# Tuning a minibinder against a Mesorhizobium XRE regulator

A lone histidine supplies the only aromatic ring in a site otherwise built largely from aliphatic and small polar residues. It belongs to our target, an XRE family transcriptional regulator from an unclassified Mesorhizobium, possibly just one domain of the protein.

Target sequence: MQSTDIIDTVNAVLRSTRTRQRELAEFCRVTQGHVSKVLSRKVPPSAGLEADLADWLVKADSTATASGSELEEAMSRLRNAPEEHRMHILHILNNLSALV

Starting binder, four helices and 89 residues: SEEIKNDVRFLINEFEERLKKAKNSPNPKLGLFLAKRDLRRFAKAFGLEEKVEKKLEKAEKKAENPDEAIEEMIKIFEEFKKELEKILN

Computed backbone of the complex, before any changes:
Amino acid sequence: MQSTDIIDTVNAVLRSTRTRQRELAEFCRVTQGHVSKVLSRKVPPSAGLEADLADWLVKADSTATASGSELEEAMSRLRNAPEEHRMHILHILNNLSALV
Amino acid sequence: SEEIKNDVRFLINEFEERLKKAKNSPNPKLGLFLAKRDLRRFAKAFGLEEKVEKKLEKAEKKAENPDEAIEEMIKIFEEFKKELEKILN
Repeated sequence: MQSTDIIDTVNAVLRSTRTRQRELAEFCRVTQGHVSKVLSRKVPPSAGLEADLADWLVKADSTATASGSELEEAMSRLRNAPEEHRMHILHILNNLSALV
Repeated sequence: SEEIKNDVRFLINEFEERLKKAKNSPNPKLGLFLAKRDLRRFAKAFGLEEKVEKKLEKAEKKAENPDEAIEEMIKIFEEFKKELEKILN
């Protein structure tokens, strides 16, 4: 399979949800004409628009979980864990053939 | 430390559930996008973004459709889970 990108995904979701491009444009705070050009690949999306498209896709997910803040707190604690502990975990993981 | 282990256990359970939901998405392309996002976030917590990205690219090239790609990504997650569980016990 060719790598699926965000434009293909947005187009598929717009089609399946029968959402008008104008509604997506309003969510992203850009003109409908700009969205049309981006979705037809005439113009590449800016980094900001790409982020807004990703956010829109998350909100379109009918199976989203409710525990986002608890998740973010746990991830933050792991990223900020003492370097000694974090390196120990990474060392174990990097030495295992399953991850090479 | 026990706090770190509890956070690792929480992340394993949470992302396992998120990947199951992505697999069951009625829109396979959306499911695939979410599975990739979830795996990248999981990997970021452990500083393994580059290794996971390489595995994601390989999985997508191997798969013939979004559902197969999601299954390959679940296999990647299960590899992480199996190795992480060794240090939790």

All structures and outcomes here are computed, and none has been tested by experiment. Each variant is made from the running best and compared with it, and its edits carry forward only if it takes that place.

## Lysine 21 to arginine

What does lysine 21 to arginine do in the binder's first helix? It is predicted to be neutral, so lysine stays. Lysine rests against the target's Thr63, while arginine keeps the charge but only grazes Thr63 and Ala64.

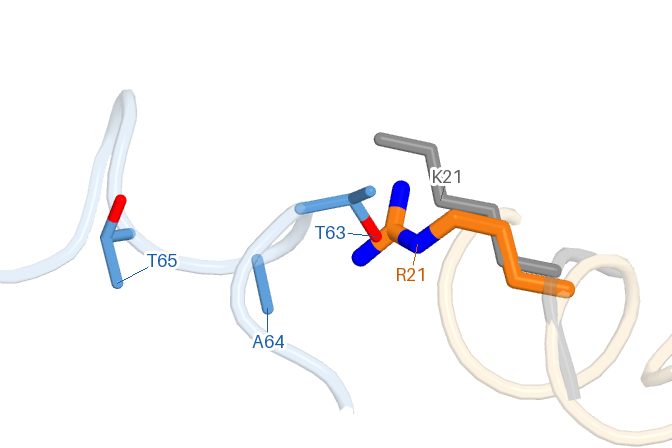
Lysine 21 to arginine near Thr63, Ala64 and Thr65, with the old side chain gray, the new one orange and target residues blue. In every panel, a dashed line is a polar contact in that particular model; the text follows the consensus of the predictions, so the two can differ.

## Phenylalanine 10 to histidine, phenylalanine 33 to tryptophan

How do phenylalanine 10 to histidine and phenylalanine 33 to tryptophan fare together? Predicted binding is weaker, with no reliable pose. In the first helix, Phe10 covers the target's Glu70, Leu71 and Ala74. In the second, Phe33 nestles among the target's Ile6, Thr9, Ala54 and Leu57. Either added polarity or added bulk could upset these largely nonpolar contacts.

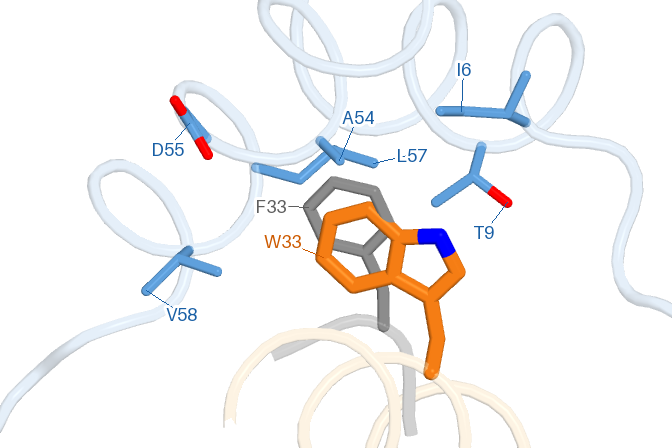
Phenylalanine 33 to tryptophan among the target's Ile6, Thr9, Ala54 and Leu57.

## Glutamate 3 to lysine, glutamate 14 to aspartate

Can the first helix take glutamate 3 to lysine plus glutamate 14 to aspartate? The variant underperforms in silico, and its placement is uncertain. Glu3 forms a salt bridge with the target's Arg77, which lysine would repel. Glu14 hydrogen-bonds to the target's Ser67 and leans on Leu71, perhaps beyond aspartate's reach.

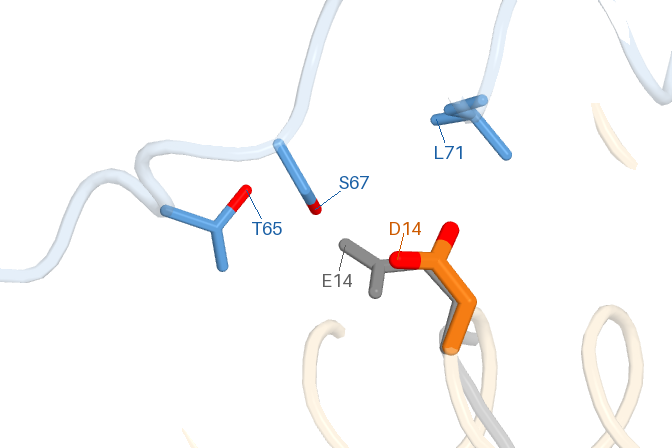
Glutamate 14 to aspartate, overlaid on the earlier pose near the target's Ser67 and Leu71.

## Arginine 18 to tyrosine

What about arginine 18 to tyrosine, further along that helix? This is a poorer predicted binder, without a dependable pose. Arg18 only brushes the target's Thr65 and Leu71, so its contacts offer little explanation.

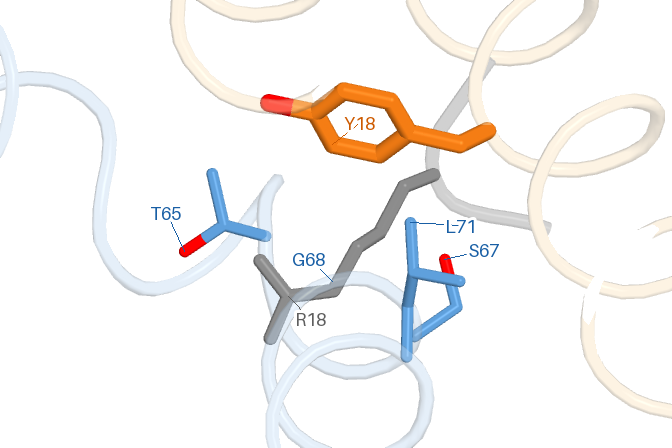
Arginine 18 to tyrosine beside the target's Thr65 and Leu71.

## Glutamate 14 to aspartate, leucine 30 to asparagine

What if glutamate 14 to aspartate comes with leucine 30 to asparagine? The pair is expected to reduce affinity, and no clear pose emerges. Leu30, in the second helix, sits against the target's Val13 and Leu57, greasy partners for a polar amide. Asp14 may contribute too, but it is not tested alone.

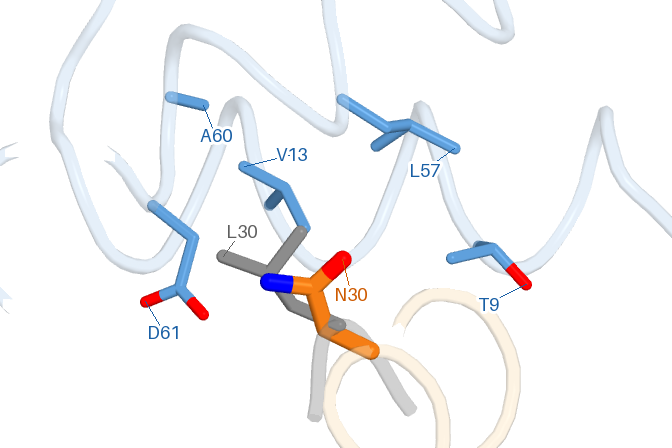
Leucine 30 to asparagine near the target's Val13 and Leu57.

## Glutamate 83 to tyrosine

How does the fourth helix respond to glutamate 83 to tyrosine? The edit is predicted to be deleterious, leaving the pose unresolved. Glu83 skims the target's Leu93 and Leu96. A ring might seem a good match for leucines, and the contacts do not explain the result.

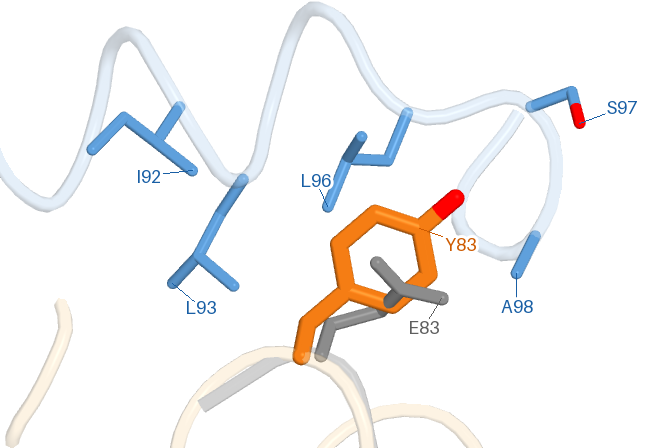
Glutamate 83 to tyrosine, overlaid on the earlier pose near the target's Leu93 and Leu96.

## Phenylalanine 10 to tyrosine, phenylalanine 46 to leucine

What follows from phenylalanine 10 to tyrosine with phenylalanine 46 to leucine? Predicted binding weakens, and the binder cannot be placed with confidence. Tyrosine brings a hydroxyl to the ring lying over the target's Leu71 and Ala74. Leucine shrinks a second-helix side chain that meets the target's Leu78 and Ile89. Either could be responsible.

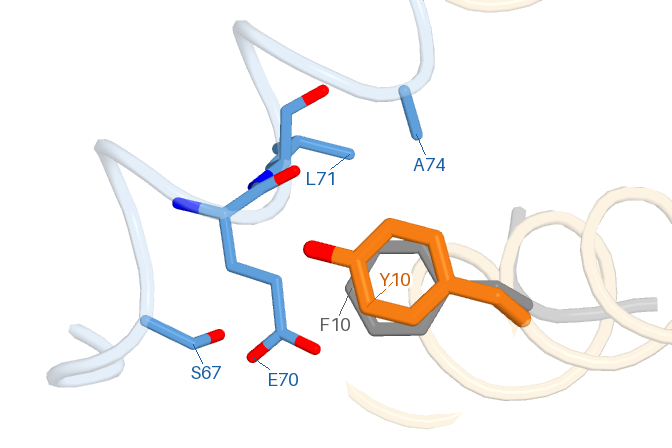
Phenylalanine 10 to tyrosine, overlaid on the earlier pose near the target's Glu70, Leu71 and Ala74.

## Aspartate 7 to glutamate

Does aspartate 7 to glutamate matter? It does: the variant underperforms in silico and has no trustworthy pose. From the first helix, Asp7 forms a salt bridge with the target's Arg77 while tucked against Ala74 and Leu78. The charge is unchanged, so the extra length probably fits badly.

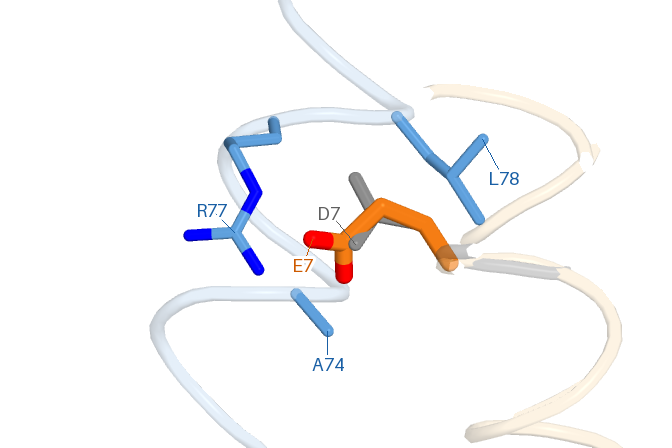
Aspartate 7 to glutamate, overlaid on the earlier pose near the target's Ala74, Arg77 and Leu78.

## Leucine 11 to isoleucine, glutamate 83 to lysine

How does the binder fare with leucine 11 to isoleucine and glutamate 83 to lysine? Predicted binding is stronger, and this becomes the running best. In the first helix, Ile11 keeps leucine's contacts with the target's Met75 and Leu78 and adds Ala74. Lys83 lies along the target's Leu96 and hydrogen-bonds to its backbone, where glutamate made only glancing contact. Binder Arg18 also settles against the target's Leu71, while binder Asp7 leaves the target's Leu78. Both edits look helpful, but their shares cannot be separated.

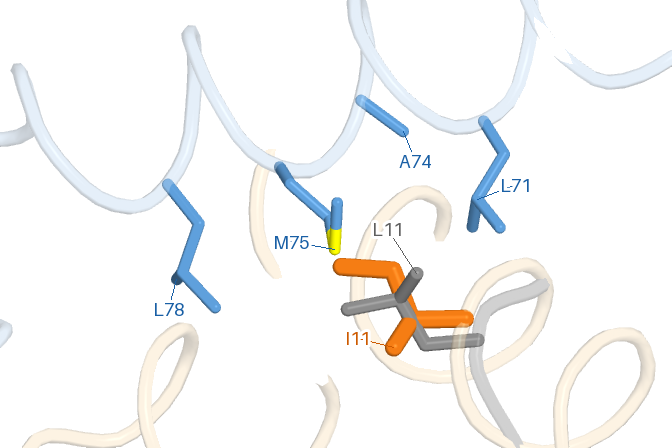
Leucine 11 to isoleucine beside the target's Ala74, Met75 and Leu78.

## Lysine 21 to arginine, revisited

What does lysine 21 to arginine do in this new background? It is now predicted to be beneficial and joins the running best. Here lysine only grazes the target's Thr63 and Thr65, whereas arginine rests firmly on Thr65, although binder Ile4 loses the target's Ala81. The edit's value apparently depends on how the rest of the binder sits.

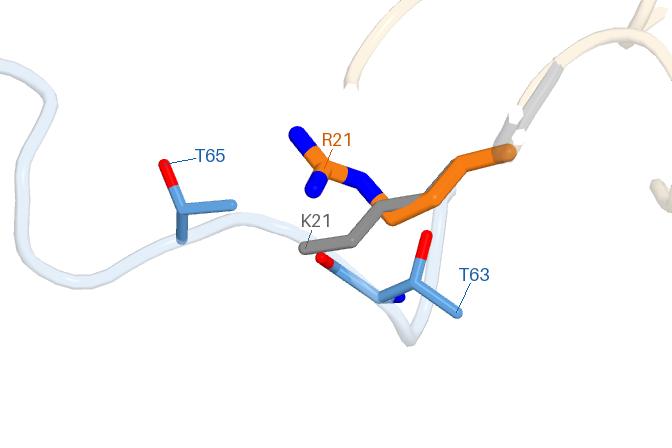
Lysine 21 to arginine beside the target's Thr63 and Thr65.

## Lysine 29 to serine, alanine 63 to tyrosine

What comes of lysine 29 to serine with alanine 63 to tyrosine? The result is a poorer predicted binder. In the second helix, serine trades lysine's contacts with the target's Thr4 and Ala12 for Thr9. In a loop, Tyr63 loses alanine's backbone hydrogen bond to the target's Met1. Hydrogen bonds to the target's Ser3 and Ser16 also vanish, suggesting a general loosening around the start of its chain.

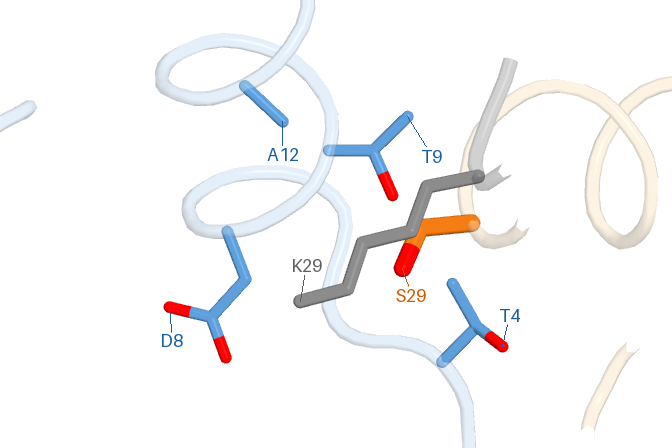
Lysine 29 to serine near the target's Thr4, Thr9 and Ala12.

## Arginine 41 to glutamine

What is the effect of arginine 41 to glutamine in the second helix? It is expected to reduce affinity. The salt bridge to the target's Glu72 disappears, and uncharged glutamine merely brushes Met75. Contacts with the target's Leu78, Leu71 and Thr9 slip elsewhere, so the charge pair may steady the wider interface.

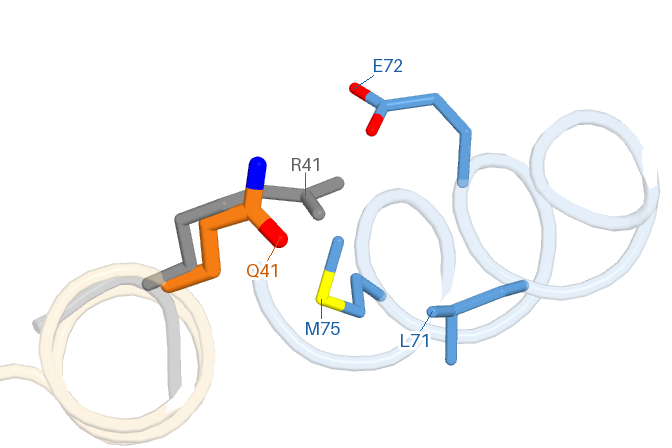
Arginine 41 to glutamine near the target's Glu72 and Met75.

## Leucine 48 to asparagine, phenylalanine 80 to glutamate

Do leucine 48 to asparagine and phenylalanine 80 to glutamate suit the third and fourth helices? The variant underperforms in silico, and its pose shifts. Leu48 presses on the target's Leu93, which Phe80 touches lightly. Asn48 only skims the target's Asn94, and Glu80 finds no lasting partner. Stripping away this nonpolar cover may explain the shift, which also costs contacts with the target's Thr9, Val13 and Ser16.

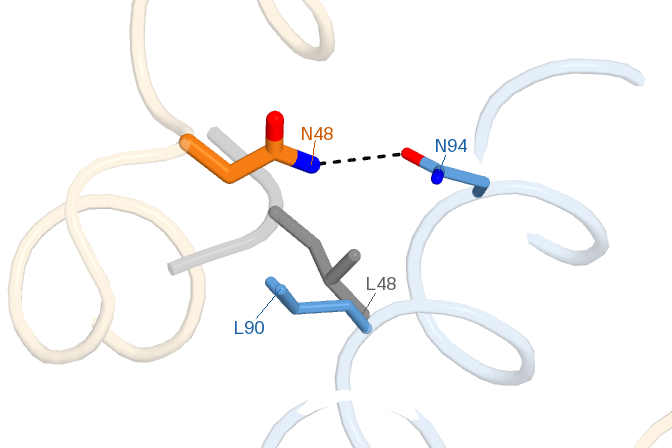
Leucine 48 to asparagine near the target's Leu90 and Asn94, with the old binder overlaid on the new pose.

## Leucine 34 to histidine

And leucine 34 to histidine, in the second helix? Predicted binding is weaker. Histidine keeps leucine's contacts with the target's Val58 and Asp61 and even hydrogen-bonds to Asp61. However, hydrogen bonds to the target's Ser67 and Met1 are lost elsewhere, so the local gain may come at the expense of overall fit.

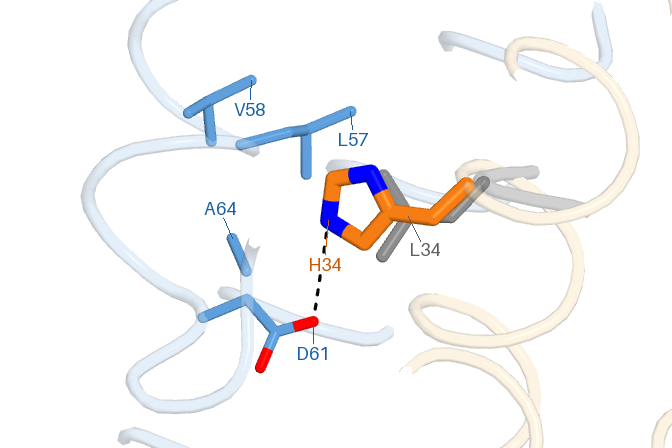
Leucine 34 to histidine beside the target's Val58 and Asp61.

## Phenylalanine 46 to leucine, leucine 84 to isoleucine

What happens when phenylalanine 46 to leucine accompanies leucine 84 to isoleucine? Predicted binding is about the same, and neither is kept. Leu46 has only light contact with the target's Leu78 and Leu93, and Ile84, in the fourth helix, lets go of that Leu93. Binder Val8 gains the target's Leu78, perhaps compensating. This hints that Tyr10 was the costlier edit in the earlier pairing, though the background differs.

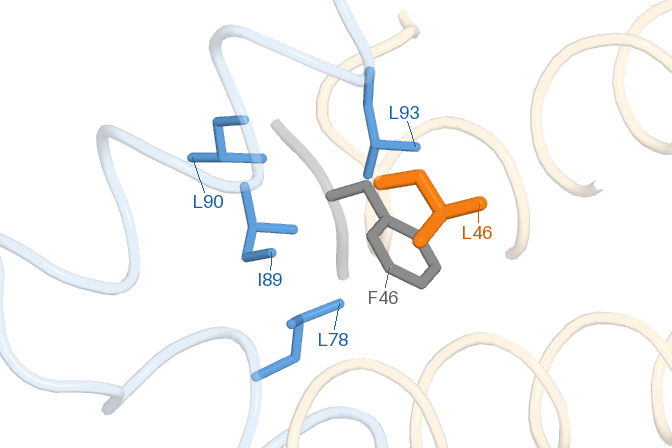
Phenylalanine 46 to leucine near the target's Leu78, Ile89 and Leu93.

## Asparagine 27 to isoleucine, lysine 29 to glutamate

How do asparagine 27 to isoleucine and lysine 29 to glutamate work out? The variant outperforms in silico and becomes the running best. Ile27, in a loop, replaces a hydrogen bond to the target's Ser16 with side-chain packing. Glu29 keeps the target's Ala12 but releases Thr4. Elsewhere, contacts with the target's Leu78 and Ile89 and the hydrogen bond to Ser67 drop away, so the contacts do not readily explain the gain.

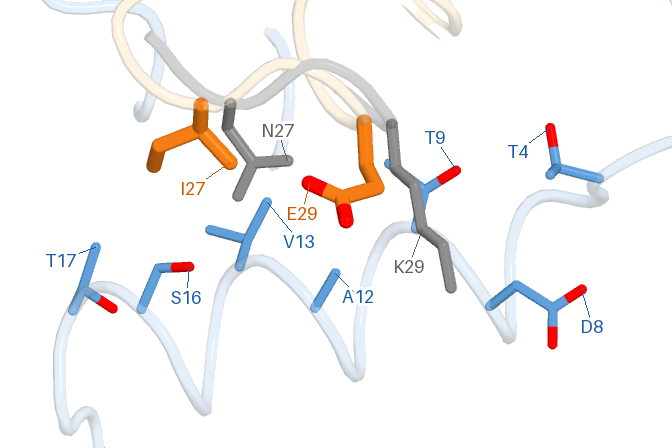
Asparagine 27 to isoleucine and lysine 29 to glutamate near the target's Thr4, Ala12 and Ser16.

## Phenylalanine 33 to leucine, glutamate 79 to glutamine

What about phenylalanine 33 to leucine with glutamate 79 to glutamine? Predicted binding is far weaker, with no credible pose. Glu79, in the fourth helix, has no steady target partner, so suspicion falls on position 33, though it is not isolated. Leucine may underfill the space among the target's Ile6, Thr9, Ala54 and Leu57.

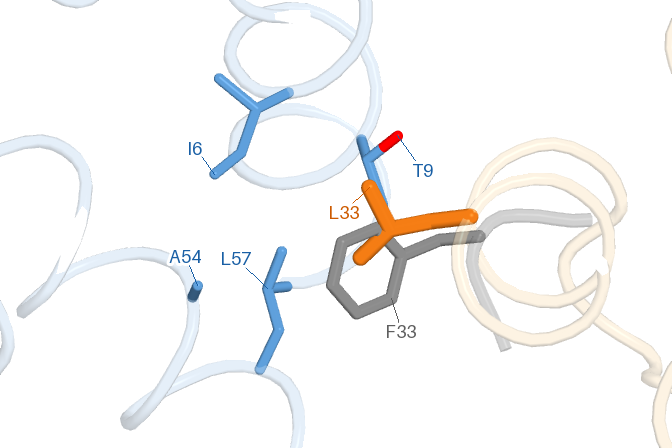
Phenylalanine 33 to leucine among the target's Ile6, Thr9, Ala54 and Leu57.

## Serine 25 to asparagine

Does serine 25 to asparagine make a difference in the first loop? It is expected to enhance affinity and is carried forward. Serine has no stable target contact, while the longer amide reaches the target's Asp61 with a hydrogen bond. Binder Phe46 and Ile87 also pick up the target's Ile89, and binder Leu48 its Leu93.

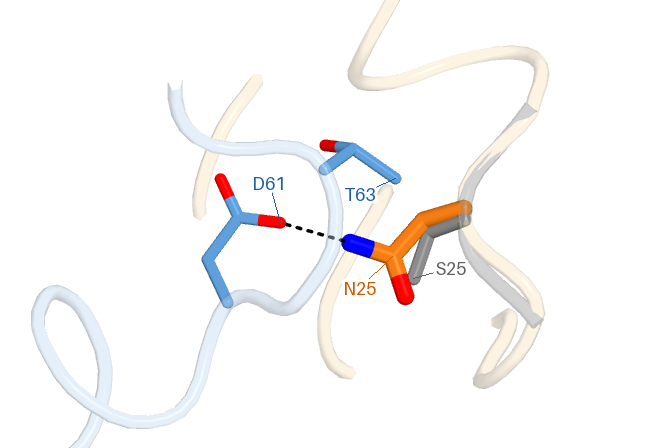
Serine 25 to asparagine near the target's Asp61 and Thr63.

## What this target wants

The overall best carries Ile11, Arg21, Asn25, Ile27, Glu29 and Lys83. It is a far better predicted binder than the start, with a confidently modelled interface.

Final sequence: SEEIKNDVRFIINEFEERLKRAKNNPIPELGLFLAKRDLRRFAKAFGLEEKVEKKLEKAEKKAENPDEAIEEMIKIFEEFKKKLEKILN

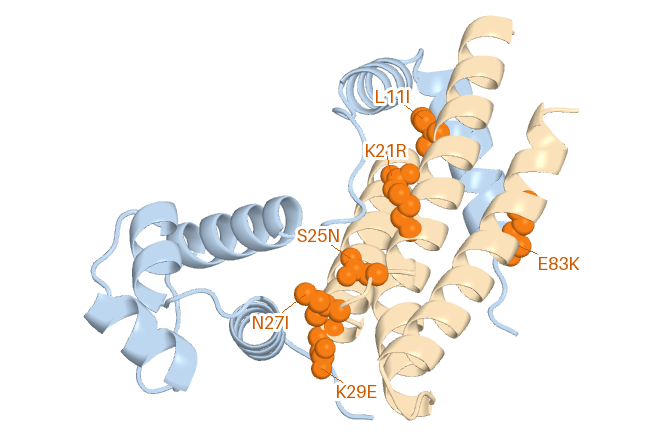
The final complex, with the target pale blue, the binder pale orange and side chains that differ from the start as orange spheres.

The predictions favor nonpolar side chains over the target's greasy patches. Binder Phe10 and Ile11 cover the stretch from Leu71 to Leu78, binder Leu30, Phe33 and Leu34 meet the patch around Leu57, and binder Leu48 rests on Leu93. Much of this evidence comes from paired edits, and position 46 appears to tolerate leucine in at least one background.

Among polar contacts, they favor a short acid at binder position 7 for the target's Arg77, arginine at 41 for its Glu72, and asparagine at 25 for its Asp61. Arg21, the Ile27 and Glu29 pair, and Lys83 alongside Ile11 round out the binder's preferred set.

They argue against resizing binder Phe33, putting polar groups into the nonpolar contacts, placing tyrosine at 18 or 83, and disturbing the backbone bonds to the target's Met1. A new hydrogen bond appears worthwhile only when the rest of the interface holds.